Engineer: The target is the quinol monooxygenase YgiN from Pseudomonadota.

Target sequence: MHRRTFLTTLAAGLAAMPLAPALAAGGDASMHGLIGKLRAQPGQRGALAAILLESTTSMPGCLAYVVAEDTEDADALWITEVWDNAQSHQASLQLPAVRDAIARARPLIAGFDSHWITRPLGGVGLAD

Starting minibinder sequence: MSKEDRELLKFKKRNGKEVKAYMEQYLGTEEDFEEMMKKDPKKAFRFLREMRKLIEKRRRRRQ

This is the structural model for those sequences.
């Protein structure tokens, strides 16, 4: 009696059972990352950064929100975000503080230089 | 409304999902953008132009 007999039985049994839909992946359970670069109106980078940093102190599901100055372009900011899932990021757009911050930020924005969506795998300071 | 403005609206309509994704990173919801369009249409169209640039740039990188 060989392993083939047992493997065939197990494989047939597994193949005959419907797999539970992937752990009920009704939502995206993966972390959701955004990396972007925007340009402020001349002289307004500091004010724009302050608005973004003030508004992001309490956003459910946000694991990281980093605002950084570009070291070569005095008008540019980099924004790096990590969310526990895409739905948490979507929900944040409805928060009154976030909506207010975006409204205050818009006049200070001159343009957008880059946009990346990522799938963060982890990192120091992120999830346990 | 200029010819370019009409072309930007057509772009937004044809590319709705991608425009929404870029908008939500920098400008808020579609509702927030529609409010901006009413209040300051020149700025709103400038942002649509910027979003079109980013979308087209990303498409070239995937080539």

All structures and effects on binding are computed predictions, not measurements.

What does Asp32Ser do in the binder's second helix?

Analyst: Predicted affinity falls sharply. Asp32 forms a salt bridge with the target's Arg99, and with serine the binder has no reliable predicted placement. A short, neutral side chain probably cannot replace that charge pairing.

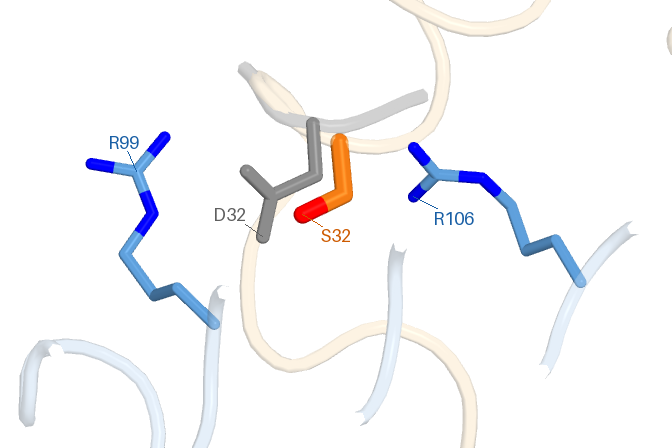
Asp32Ser, overlaid on the earlier pose near target Arg99 and Arg106, with the old side chain gray, the new one orange and target residues blue. Each close-up shows one of several predicted models, with close polar atoms joined by dashes; the text follows the consensus of the predictions, so the two can differ.

Engineer: And Gln25Asn, in the first helix?

Analyst: It comes out far behind the starting design in the prediction. Gln25 rests against the target's Leu34 and His115 and hydrogen-bonds to that histidine. The variant's pose is uncertain, but asparagine, one carbon shorter, may leave the amide out of reach.

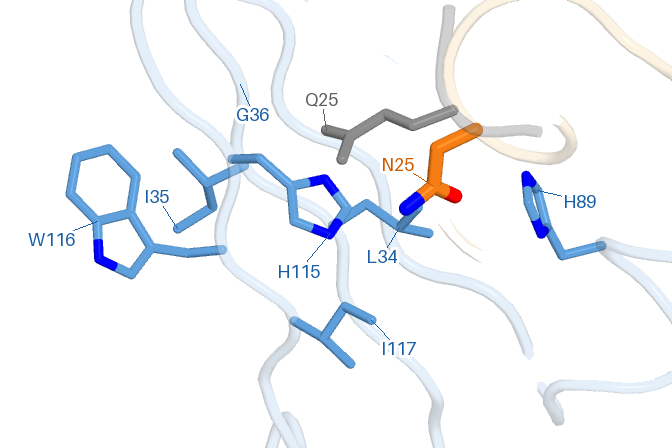
Gln25Asn, overlaid on the earlier pose near target Leu34, His89 and His115.

Engineer: What about Arg58Gln, in the third helix?

Analyst: That is a predicted gain, and it becomes the running best. Arginine only grazes the target's His115, whereas glutamine hydrogen-bonds to its backbone and lies against neighboring Trp116. A neutral amide seems well suited to this strand. The binder's Gln25 also shifts, trading target Leu34 and His115 for hydrogen bonds to Glu81 and His89.

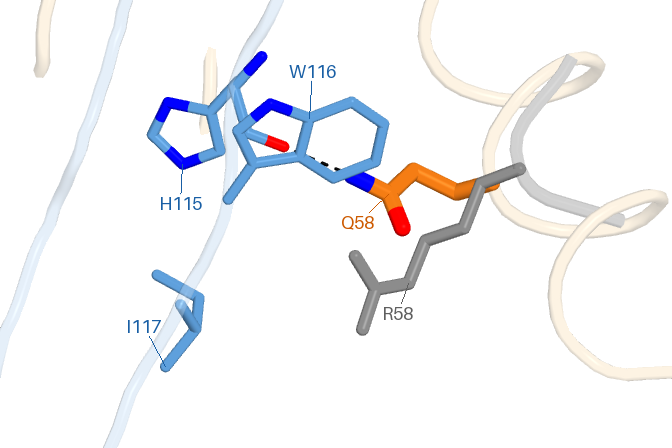
Arg58Gln beside target His115, Trp116 and Ile117.

Engineer: With that kept, how does Asp32Gln fare?

Analyst: It brings a large predicted loss, with no dependable pose. In this running best, Asp32 only brushes the target's Arg106 and shows no salt bridge, so its contacts don't explain the drop. Its negative charge may still matter near the target's arginines.

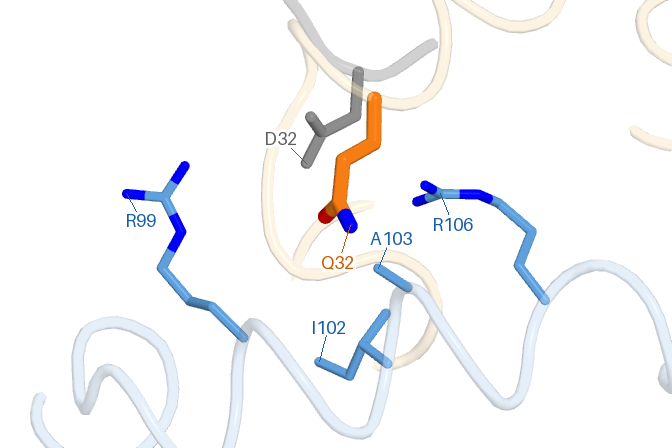
Asp32Gln, overlaid on the earlier pose near target Arg99, Ile102 and Arg106.

Engineer: What happens with Glu50Phe, in the third helix?

Analyst: Predicted affinity falls steeply. Glu50 pairs with the target's Arg39, lies against Gly111 and Phe112, and hydrogen-bonds to the Phe112 backbone. An aromatic ring can supply neither polar interaction, which may be why the variant cannot be placed with confidence.

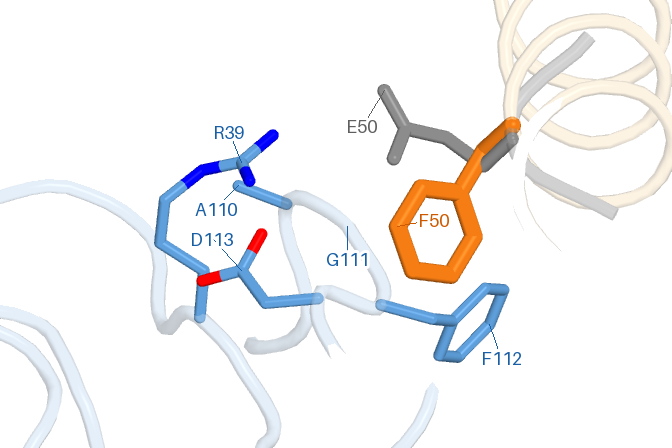
Glu50Phe, overlaid on the earlier pose near target Arg39, Gly111 and Phe112.

Engineer: And Lys43Leu, earlier in that helix?

Analyst: It comes out ahead in the prediction and is carried forward. Lysine skims the target's Pro107 and leucine skims Arg106, so direct contacts explain little. Removing a positive charge near an arginine could help. Elsewhere, the binder's Glu24 regains target Leu93, while Gln25 leaves target Glu81 and His89 for Leu34 and the Ile35 backbone.

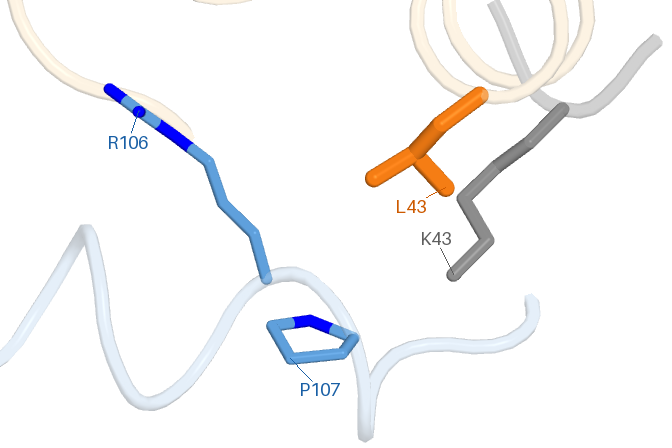
Lys43Leu beside target Arg106 and Pro107.

Engineer: How does Glu50Ala compare with that running best?

Analyst: The predicted loss is large, and the pose is unresolved. Alanine cannot make glutamate's salt bridge to target Arg39 and offers less surface to Gly111 and Phe112. With both a small and a bulky nonpolar replacement far behind, the acidic group looks important.

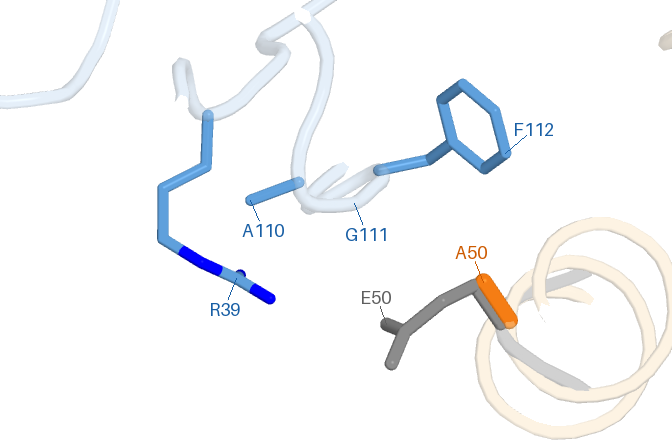
Glu50Ala, overlaid on the earlier pose near target Arg39, Gly111 and Phe112.

Engineer: What does Tyr22Val do in the first helix?

Analyst: Predicted affinity rises, making this the running best. Both side chains sit against the target's His115, so that contact needs no ring. The binder's Gln25 loses its bond to the target's Ile35 backbone, and Tyr26 stops packing against target Lys37. The contacts give no clear reason for the gain.

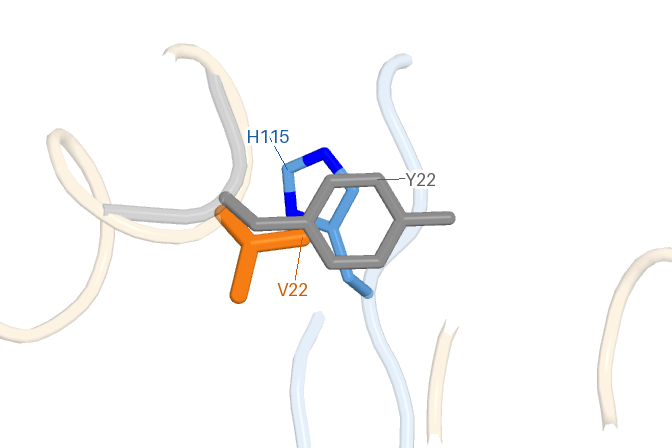
Tyr22Val beside target His115.

Engineer: What about Glu24Asn + Phe47Leu, in the first and third helices?

Analyst: The pair gives a predicted gain, and both mutations stay. Asn24 keeps glutamate's hydrogen bond to target Gln90 and its contact with Leu93. Leu47 retains target Arg106 and Ile109 but gives up Phe112. Meanwhile, the binder's Leu43 settles against target Arg106 and Pro107, and its Lys53 no longer sits close to the like-charged target Arg39, though its Arg46 loses a bond to the target's Ala110 backbone. Better packing and less repulsion may contribute, but neither mutation can be credited alone.

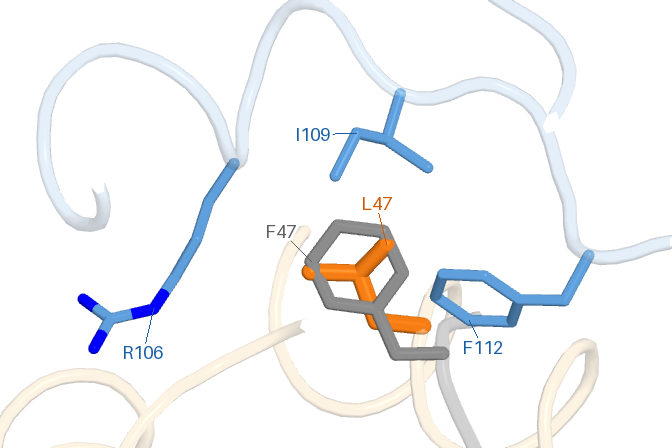
Phe47Leu beside target Arg106, Ile109 and Phe112.

Engineer: And Asn24Asp + Arg46Lys?

Analyst: Predicted affinity is about level, so the running best stands. Asp24 keeps the contacts with target Gln90 and Leu93 and adds a backbone hydrogen bond to His89. Lys46, in the third helix, bonds to the target's Ile109 backbone just as arginine does. The binder's Lys20 also reaches target Gln90, yet the extra bonds bring no net benefit.

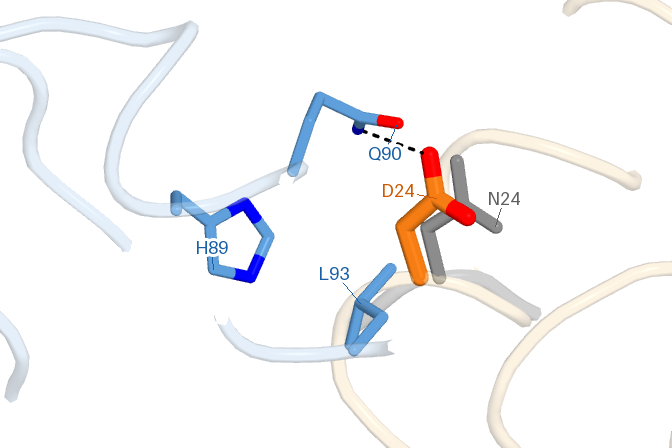
Asn24Asp beside target His89, Gln90 and Leu93.

Engineer: How does Val22Leu fare?

Analyst: It roughly ties in the prediction, and valine stays. Leucine leans on the target's His115 as valine does, suggesting that either aliphatic side chain serves. The binder's Arg46 gains a bond to the target's Pro107 backbone, while its Gln58 loses contact with target Trp116.

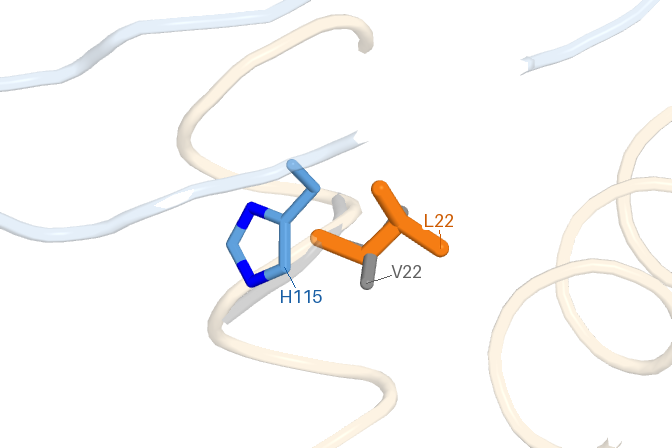
Val22Leu beside target His115.

Engineer: What about Leu54Tyr, in the third helix?

Analyst: It comes out behind in the prediction. Leu54 lies along the target's Phe112, Asp113 and Ser114. Tyrosine keeps these and adds packing and a backbone hydrogen bond at His115. However, the binder's Val22 loses that histidine, and its Lys57 and Gln58 lose their bonds to the backbones of target Asp113 and His115. The larger ring may displace its neighbors.

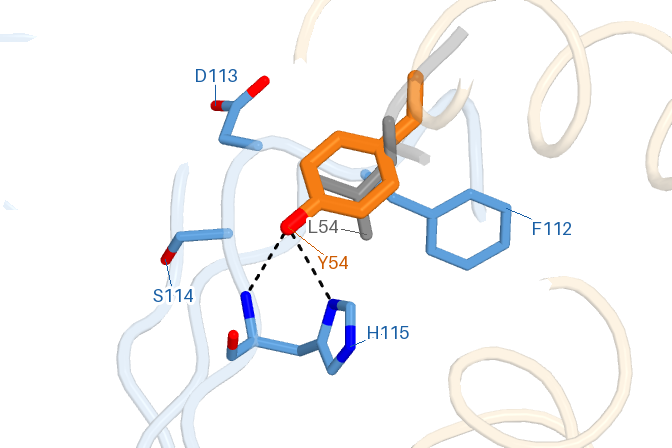
Leu54Tyr beside target Phe112, Asp113, Ser114 and His115.

Engineer: What happens with Asn24Phe + Leu47Val?

Analyst: Predicted affinity falls a long way. Phe24 still meets target Leu93 but cannot hydrogen-bond to Gln90. Val47 loses target Arg106 and Ile109 and only grazes Phe112. A new salt bridge from the binder's Glu35 to target Arg99 does not compensate. The missing polar group, the shorter side chain or both could be responsible.

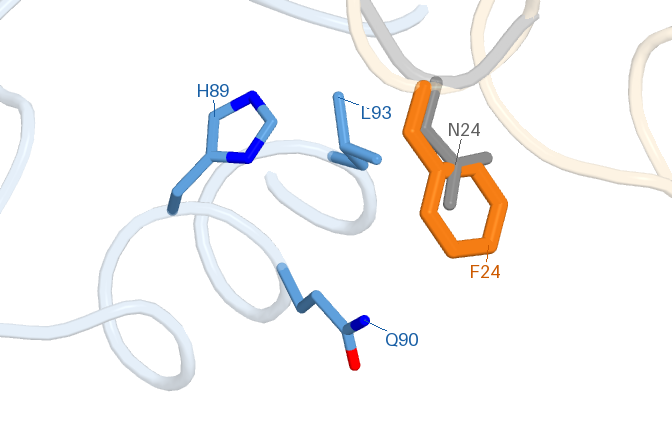
Asn24Phe beside target His89, Gln90 and Leu93.

Engineer: And Gly28Gln, in the loop after the first helix?

Analyst: That is a predicted loss. Glycine lightly touches the target's Leu93 and Ile102. Glutamine packs against Ile102, while the binder's Gln58 loses target Trp116. The contacts don't settle the cause, but the loop may favor a backbone shape that glycine adopts more easily.

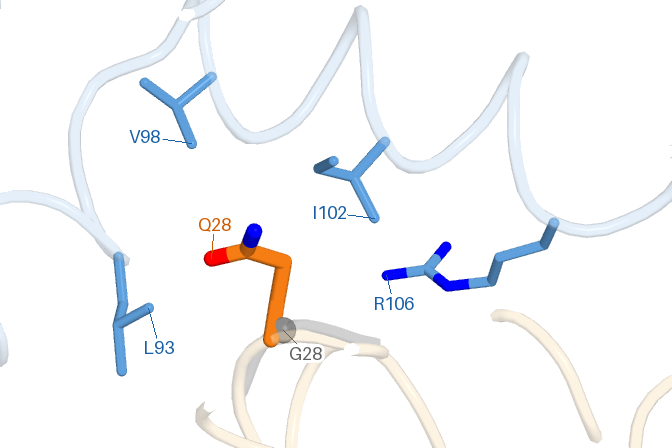
Gly28Gln beside target Leu93, Val98, Ile102 and Arg106.

Engineer: How about Asp32Gln + Met36Gln, both in the second helix?

Analyst: This variant comes out far behind in the prediction, with no trustworthy pose. In the running best, Asp32 pairs with target Arg99 and Met36 rests on target Arg106. Asp32Gln alone is already very costly in an earlier design, so it may account for the drop, leaving the effect of Met36Gln unknown.

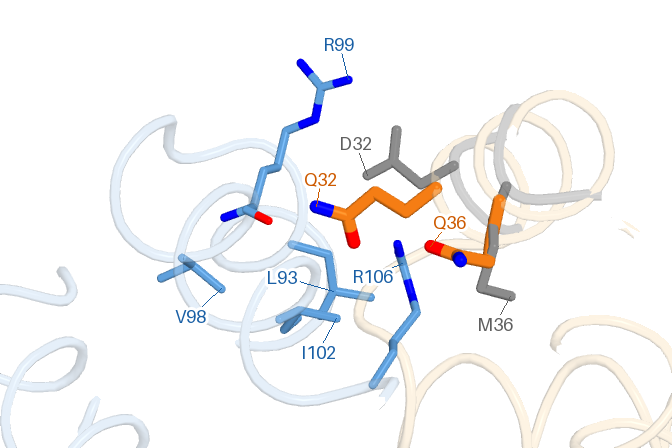
Asp32Gln + Met36Gln, overlaid on the earlier pose near target Arg99, Ile102 and Arg106.

Engineer: What does Leu43Met + Leu54Phe do?

Analyst: It gives a large predicted loss. Met43 keeps leucine's contacts with target Arg106 and Pro107, and Phe54 adds target His115 to the strand residues that leucine covers. But the binder's Lys57 loses its bond to the target's Asp113 backbone, and its Gln58 loses target Trp116. The resemblance to Leu54Tyr suggests the ring fits poorly, although methionine may contribute.

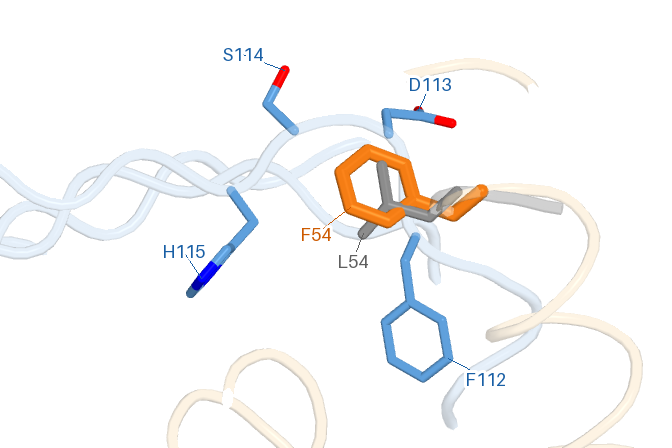
Leu54Phe beside target Phe112, Asp113, Ser114 and His115.

Engineer: Which design is best overall?

Analyst: The one carrying Tyr22Val + Glu24Asn + Lys43Leu + Phe47Leu + Arg58Gln. It comes out far ahead of the start in the prediction, with a confidently modelled interface.

Its sequence: MSKEDRELLKFKKRNGKEVKAVMNQYLGTEEDFEEMMKKDPKLAFRLLREMRKLIEKQRRRRQ

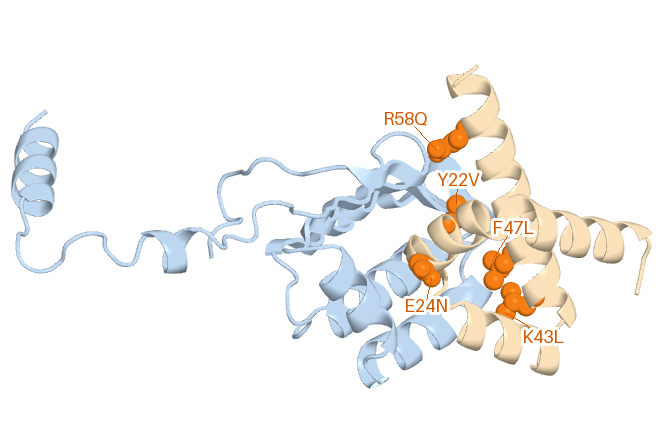
The whole final complex, with the target pale blue, the binder pale orange and side chains that differ from the start as orange spheres.

Engineer: What does this target want from a binder?

Analyst: Along the target strand from Phe112 to Trp116, the predictions favor aliphatic packing and well-placed amides: binder valine or leucine at 22, leucine at 54, and glutamine at 25 and 58. The binder's Tyr26, Leu27 and Met51 also cover target Phe112, though no variant tests them.

Against the target's helices, they favor asparagine or aspartate at binder position 24, glycine at 28, and leucines at 43 and 47, with the evidence for 24 and 47 coming only from paired mutations. They strongly favor keeping the binder's acids, Asp32 near target Arg99 and Glu50 near target Arg39, although Glu50 shows only packing in the final model.

The changes to avoid are removing those acids, shortening Gln25, putting glutamine at 28, placing an aromatic ring at 54, and combining phenylalanine at 24 with valine at 47. An added contact at one position can still mean a predicted loss when neighboring residues give up theirs.